Target, a MADS-box domain-containing protein from flowering plants: MGRGKIAIERIDNTTNRQVTFSKRRGGLMKKARELAILCDADLALIVFSSTGRLYDFTSSSGMEAILERYQENPEL

Starting binder, a nanobody (VHH): EVQLVESGGGLVQPGRSLTLSCAASGFISYFDIVGWYRQAPGKQRELVAAIVVRITDFADSVKGRFTISRDNAKNSIYLQMNSLRPEDTALYYCAAYRFRTRYWYWGQGTQVTVSS

Predicted starting complex, target first:
């Protein structure tokens, strides 16, 4: 059976969506940690699940320090 | 210790509006995330709306109907609910979160019932 990339669109099956969220969130957190450590990057990651459960990660600077820098540089 | 107290719930007809208020006993600017969750009978608690620093986020089911605001001078958070539907019936909780402590503060909840 051929193996193409999965189309990036909303998953309708609730169970499959939850499983995919858990797996992909885990991978995203791993990549965030690697980026922070390997490249000495200063980053924060904030994820709400579809039910509003919060997952977060910050580099060693901490979330408060990163947010202070963000707030000092408004988008407008 | 910070306390959150909701008000403004009640019984309303479909299509009407309500404003929920949440008063904080401490500095509301102390929190990194403020928002509203709701729980209908037999369902899991779900996010309705939140302010994360400067970014607002809404549940898909309420987008375009609800707005959220924060008034640091009054130490208050508001949820404006327009075009209410029976499916919006739930106990609505004010919530606040600090990243440093990773601790959620919750109010006791205010009931919103949307029925003819």
């Amino acid at each position: 059976m051929g193996r193409g990339k999965i189309a990036i669109e909303r998953i309708d099956n609730t169970t499959n969506r939850q499983v995919t969220f858990s797996k992909r969130r885990g991978g995203l957190m791993k990549k965030a940690r690697e980026l922070a450590i390997l490249c000495d990057a200063d980053l924060a990651l904030i994820v709400f699940s579809s039910t509003g459960r919060l997952y977060d990660f910050t580099s060693s600077s901490g979330m408060e320090a990163i947010l202070e820098r963000y707030q000092e540089n408004p988008e407008l | 210790e910070v306390q959150l107290v909701e008000s403004g719930g009640g019984l309303v007809q479909p299509g009407r509006s309500l404003t929920l208020s949440c008063a904080a006993s401490g500095f509301i600017s102390y929190f990194d995330i403020v928002g509203w969750y709701r729980q209908a009978p037999g369902k899991q608690r779900e996010l309705v709306a939140a302010i994360v620093v400067r970014i607002t986020d809404f549940a898909d089911s309420v987008k375009g109907r609800f707005t959220i605001s924060r008034d640091n001078a009054k130490n208050s958070i508001y949820l404006q609910m327009n075009s209410l539907r029976p499916e919006d019936t739930a106990l609505y909780y004010c919530a606040a979160y600090r990243f440093r402590t990773r601790y959620w503060y919750w109010g006791q909840g205010t009931q919103v019932t949307v029925s003819s």

The site combines a strand surface (target Ile46, Phe48, Gly52, Leu54 and Asp56) with a helix (Met63, Glu64, Leu67, Glu68, Tyr70 and Gln71) and the loop beyond it. At the start, the binder's Ile33, Val52, Tyr97 and Trp104 cover the strands, its Val53 and Arg54 meet the helix, and its Phe99 spans both. Numbering is sequential along each chain and follows no antibody scheme. All structures and binding effects here are computed, not measured.

The first design changes binder Arg100 to Ser and is predicted to be equivalent to the starting sequence, which remains the running best. This CDR3 residue only grazes target Glu64, whether it is arginine or serine. Removing the long, charged side chain probably costs little because it contributes little in this pose.

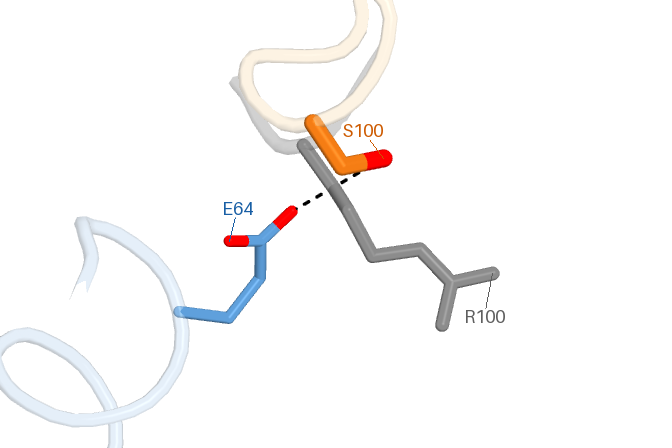
Binder Arg100 to Ser beside target Glu64, with the old side chain in gray, the new one in orange and the target in blue. Here and below, any dashes link polar atoms that lie close in one sampled model; the text follows the consensus of the predictions, so the two can differ.

Combining Val53 to Trp, Tyr97 to Leu and Phe99 to Val gives a loss in predicted affinity. In the running best, binder Val53 rests against target Leu67, Tyr70 and Gln71. Binder Tyr97 lies on target Leu54 and hydrogen bonds to Asp56, while binder Phe99 contacts target Ile46, Asp56, Met63 and Leu67. The variant cannot be placed reliably, so its contacts are unknown. Crowding the helix or removing the CDR3 rings could each hurt, but the effects cannot be separated.

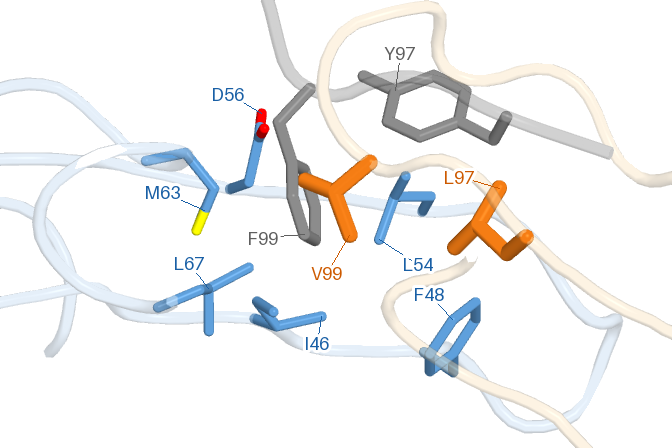
Binder Phe99 to Val and Tyr97 to Leu, with target Ile46, Phe48, Leu54, Asp56, Met63 and Leu67.

With Tyr30 to Ile, Val53 to Thr and Asp57 to Trp in place, the binder is predicted to outperform the running best, and all three edits carry forward. Positions 30 and 57 have no stable target contact afterward, and Thr53 keeps only target Leu67 of valine's former partners. The gains appear nearby in CDR2: binder Arg54 now hydrogen bonds to the backbone of target Pro74, and binder Ile55 settles against target Tyr70. Meanwhile, binder Tyr97 loses its hydrogen bond to target Asp56. CDR2 may sit better against the end of the helix, though no single edit can take the credit.

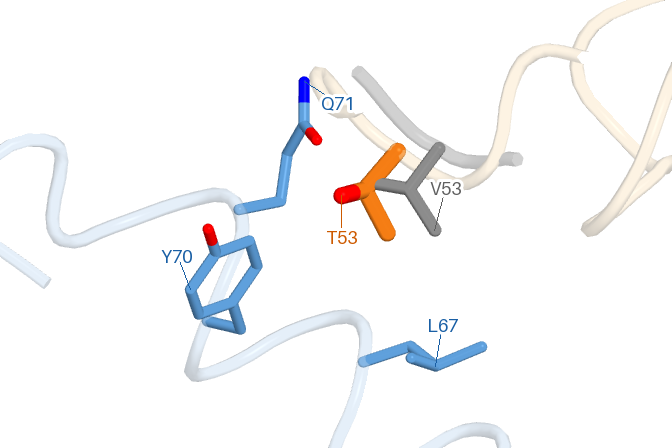
Binder Val53 to Thr, with target Leu67, Tyr70 and Gln71.

Against this new running best, Phe99 to Gln is predicted to be far worse. The binder's phenyl ring bridges target Ile46 and Asp56 on the strands and Met63 and Leu67 on the helix. No dependable pose emerges for glutamine, but a flexible polar amide is plausibly a poor substitute in such a largely hydrophobic spot.

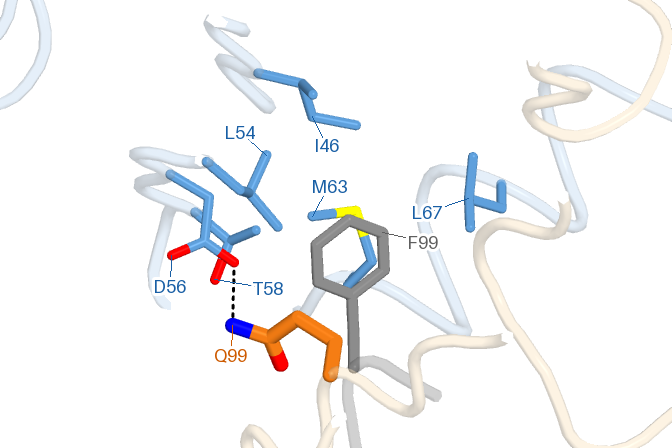
Binder Phe99 to Gln, with target Ile46, Leu54, Asp56, Thr58, Met63 and Leu67.

Changing binder Arg54 to Phe lowers predicted affinity. Arginine hydrogen bonds to the backbone of target Tyr70, Gln71, Asn73 and Pro74, and leans on Tyr70 and Pro74. The end of a helix typically exposes carbonyl oxygens, which suit a guanidinium group well. Phenylalanine lies against target Leu67, Tyr70 and Gln71, but its ring cannot donate those bonds. Binder Asp32 also loses contact with target Leu67, and the return of binder Tyr97's bond to target Asp56 apparently does not compensate.

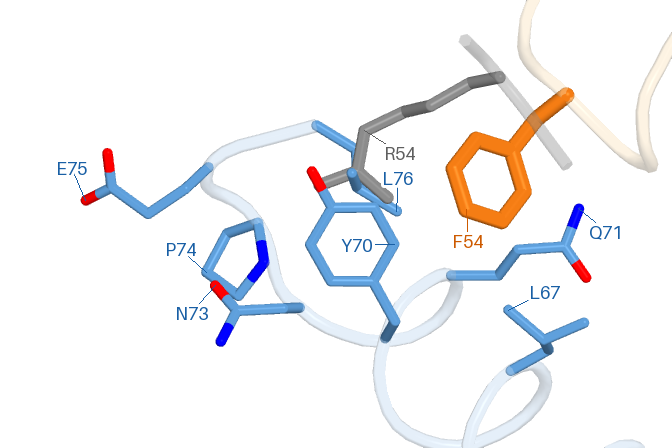
Binder Arg54 to Phe, with target Leu67, Tyr70, Gln71 and the loop from Asn73 to Leu76.

With Trp104 to Tyr in place, the binder is expected to underperform the running best. This CDR3 tryptophan covers target Phe48 and Leu54. The tyrosine variant has no trustworthy pose, so it is only an inference that its smaller, more polar ring covers this hydrophobic patch less well.

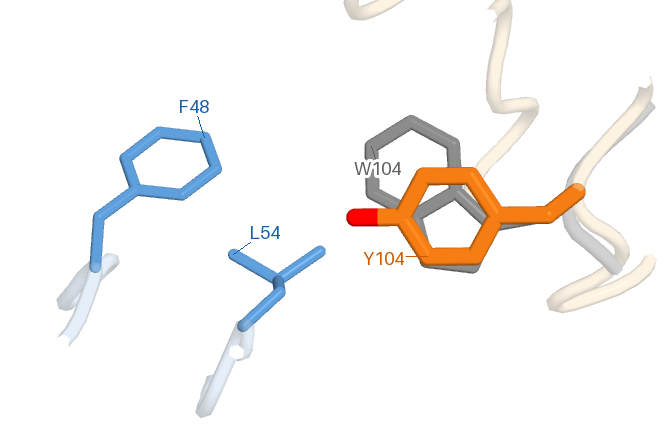
Binder Trp104 to Tyr, with target Phe48 and Leu54.

Binder Arg54 to Ser is computed to be worse than the running best. Serine makes no lasting target contact. It can donate a hydrogen bond, but seems too short to reach the backbone that arginine engages. Binder Tyr97 again recovers its bond to target Asp56, while binder Asp32 and Phe99 lose their packing against target Leu67 and Asp56, respectively.

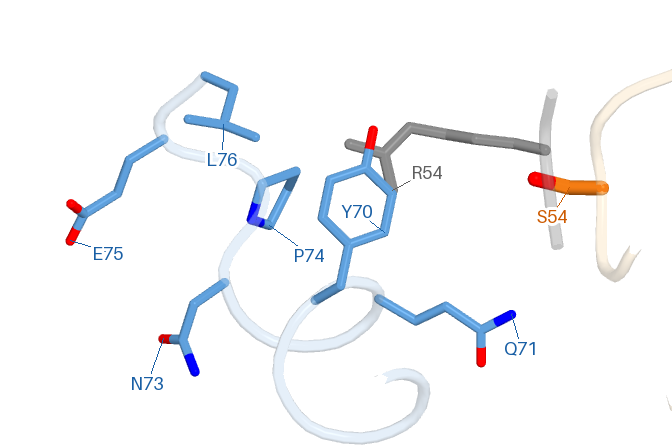
Binder Arg54 to Ser, with target Tyr70, Gln71 and the loop from Asn73 to Leu76.

The design with binder Arg54 to Val shows a loss in predicted affinity. Valine merely brushes target Gln71, leaving arginine's backbone bonds unreplaced. Once more, binder Tyr97 regains its bond to target Asp56 and binder Asp32 leaves target Leu67. A short nonpolar side chain appears to offer neither the reach nor the donors this position uses.

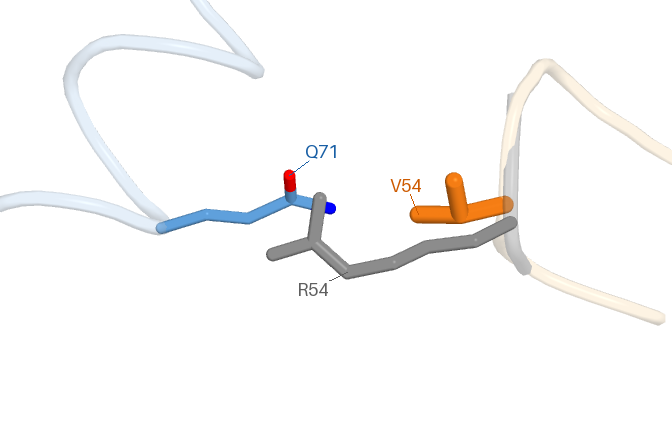
Binder Arg54 to Val near target Gln71, with the old binder laid onto the new pose.

With Phe31 to Leu in place, the binder is predicted to beat the running best, and the edit is kept. Neither side chain at this CDR1 position holds a steady contact with the target. Elsewhere, binder Trp57 gains packing against target Ile46, and binder Asp32 comes away from target Leu67. A small shift in how the loops sit could be responsible, but contacts at the edited position do not explain the gain.

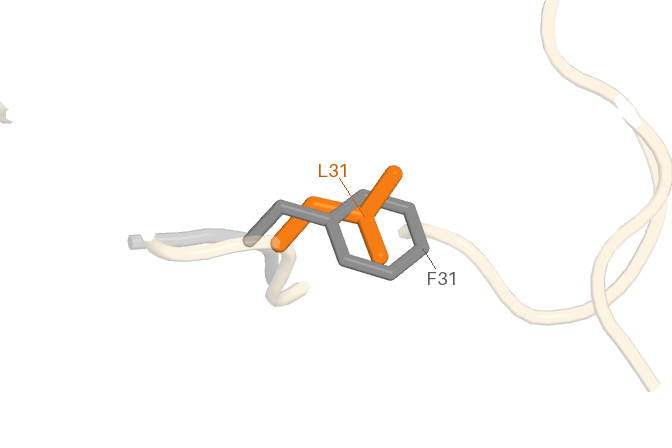
Binder Phe31 to Leu, with no target residue close enough to draw.

Adding Val34 to Leu brings a large gain in predicted affinity and sets a new running best. Binder residue 34 has no persistent target contact before or after. However, binder Leu31 now lies against target Glu64, Leu67 and Glu68, while binder Arg54 gives up its bond to the backbone of target Gln71. The larger side chain at 34 may alter packing within the nanobody and so present CDR1 to the helix. There, leucine can meet both another leucine and the aliphatic stems of the glutamates.

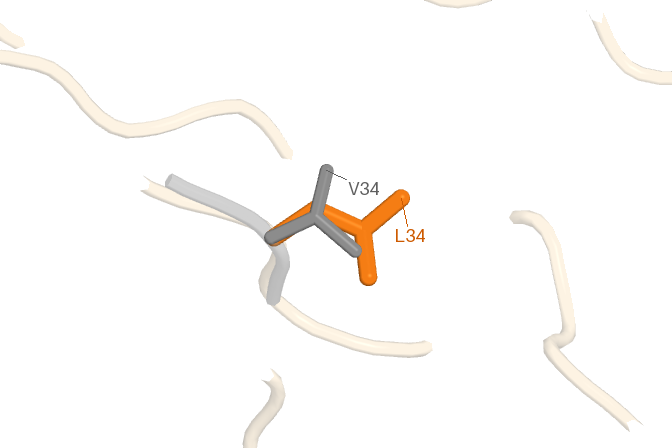
Binder Val34 to Leu, with no target residue close enough to draw.

Compared with that running best, binder Arg54 to His is predicted to be worse. Arginine here bonds to the backbone of target Tyr70 and rests on Tyr70 and Pro74. Histidine still packs against Tyr70 and forms a hydrogen bond with it, but no longer touches Pro74. A hydrogen bond alone thus seems insufficient, and arginine's length or charge probably matters too.

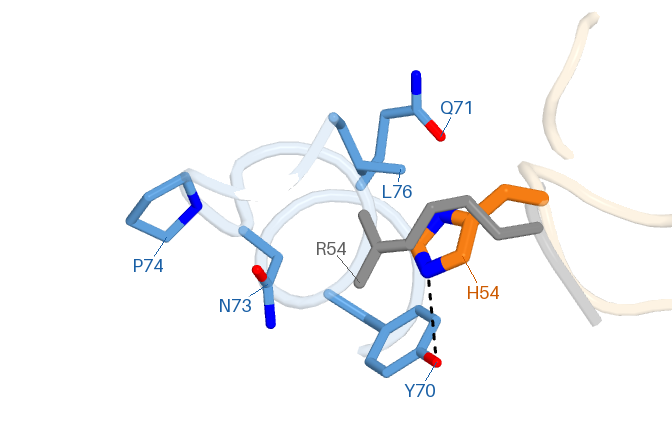
Binder Arg54 to His, with target Tyr70, Gln71, Asn73, Pro74 and Leu76.

Together, Ile30 to Asn, Thr53 to Ala and Phe58 to Tyr cause a large loss in predicted affinity. Binder Ile30 touches target Gln71, whereas asparagine finds no stable partner. Alanine at 53 keeps target Gln71 but loses Leu67, and binder residue 58 has no steady contact in either form. Binder Leu31 also loses its hold on target Glu64, Leu67 and Glu68, although binder Arg54 gains packing against Gln71. CDR1 disengaging from the helix is a plausible cause, but it cannot be pinned on one edit.

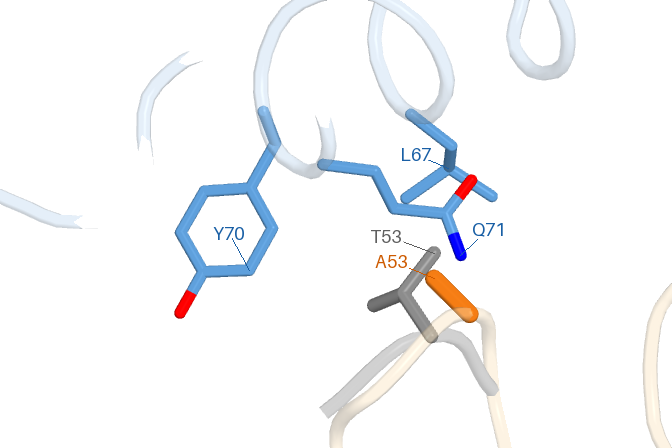
Binder Thr53 to Ala, with target Leu67, Tyr70 and Gln71.

With Arg100 to Ser made in the current background, the binder is expected to match the running best, which stays as it is. Arginine by now forms a salt bridge with target Glu64, while serine only skims that residue. The bridge seems to add little, as is common when charged groups can be satisfied nearly as well by water.

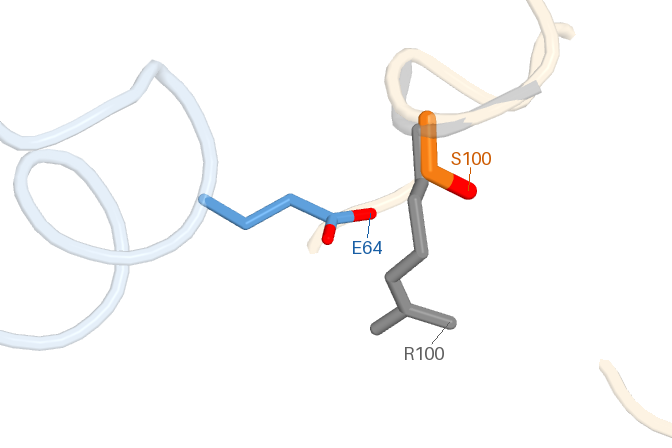
Binder Arg100 to Ser, with target Glu64.

Reverting binder Thr53 to Val is modelled as equivalent to the running best, so threonine stays. Threonine contacts target Leu67 and Gln71, and valine contacts Tyr70 and Gln71. Both are small and branched at the beta carbon, which suggests that shape matters more than the hydroxyl in this background.

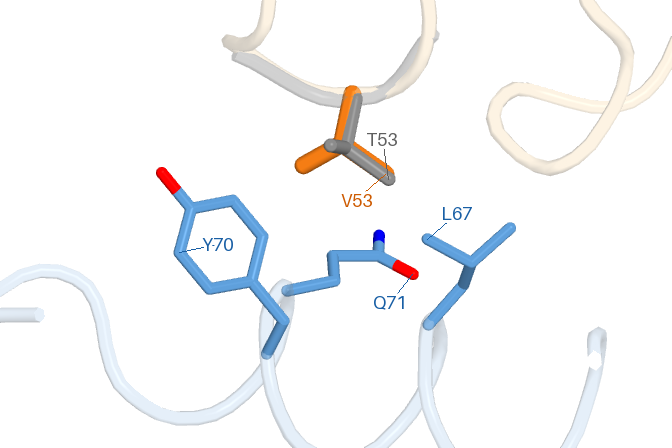
Binder Thr53 to Val, with target Leu67, Tyr70 and Gln71.

Changing binder Phe99 to Ile reduces predicted affinity. Of the ring's target partners, Ile46, Asp56, Met63 and Leu67, isoleucine retains only Met63. Binder Ile33 shifts from target Phe48 to Ile46, binder Arg54 regains its backbone bond to target Gln71, and binder Asp32 moves clear of the like-charged target Glu64. These adjustments apparently fall short. Hydrophobicity alone does not seem enough at 99, where the ring's breadth links strand to helix.

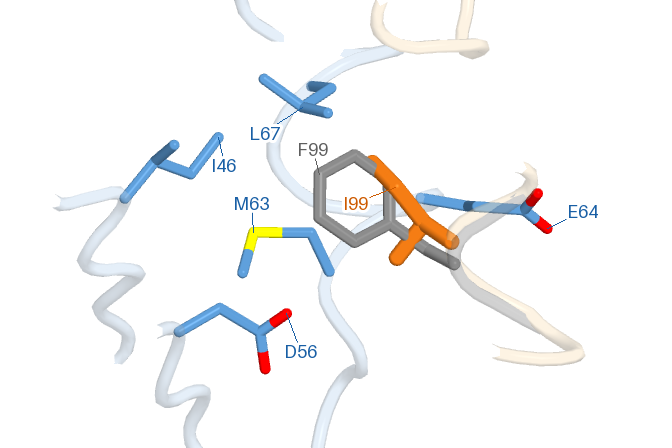
Binder Phe99 to Ile, with target Ile46, Asp56, Met63, Glu64 and Leu67.

With Thr53 to Gln in place, the binder is predicted to fall behind the running best. Glutamine keeps threonine's packing against target Leu67 and Gln71, hydrogen bonds to their backbones and also reaches Tyr70. Binder Asp32 is no longer close to target Glu64, either. These contacts look favorable and do not explain the result. One possibility is that ordering and desolvating a long polar side chain costs more than its bonds return.

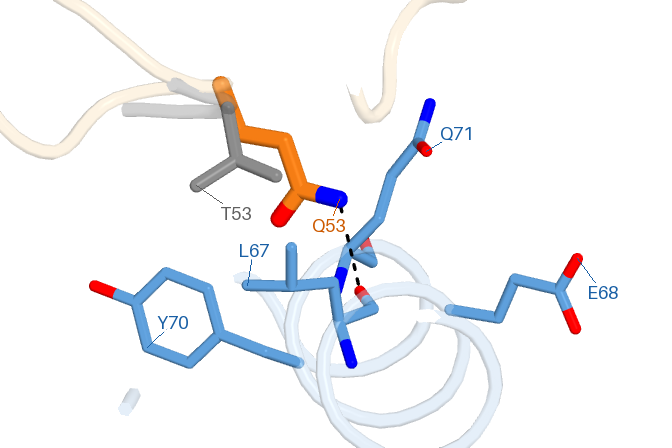
Binder Thr53 to Gln, with target Leu67, Glu68, Tyr70 and Gln71.

The best design overall carries Tyr30 to Ile, Phe31 to Leu, Val34 to Leu, Val53 to Thr and Asp57 to Trp. It is predicted to bind far better than the start, and its interface is modelled with confidence.

Its sequence: EVQLVESGGGLVQPGRSLTLSCAASGFISILDILGWYRQAPGKQRELVAAIVTRITWFADSVKGRFTISRDNAKNSIYLQMNSLRPEDTALYYCAAYRFRTRYWYWGQGTQVTVSS

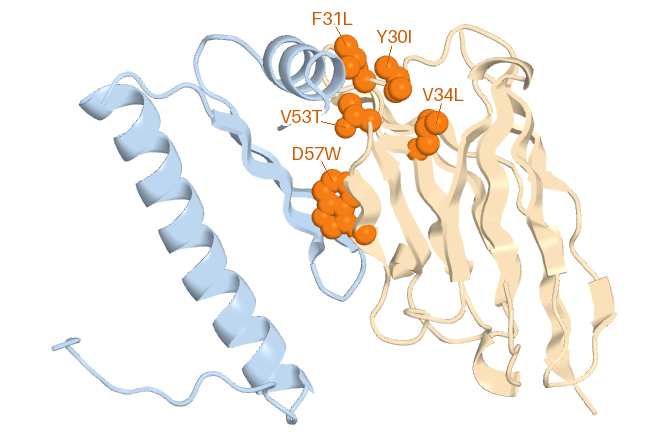
The whole final complex, with the target in pale blue, the binder in pale orange and the side chains that differ from the start as orange spheres.

For this target, the predictions favor broad aromatic side chains over the hydrophobic strand surface: phenylalanine at binder position 99 to bridge strand and helix, and tryptophan at 104 over target Phe48 and Leu54. Binder Ile33, Leu47, Ala50, Trp57 and Tyr97 complete that cover. Binder Tyr37 bonds to the backbone of target Gly52 and binder Arg102 pairs with target Asp56, though neither is tested by an edit.

Along the helix, the predictions favor arginine at binder position 54 to reach the target backbone around Tyr70, a compact threonine or valine at 53, and leucine at 31, apparently supported indirectly by leucine at 34. Position 100 accepts serine as readily as arginine. They argue against smaller or more polar replacements at 99 and 104, giving up arginine at 54, glutamine at 53, and combinations that take CDR1 off the helix.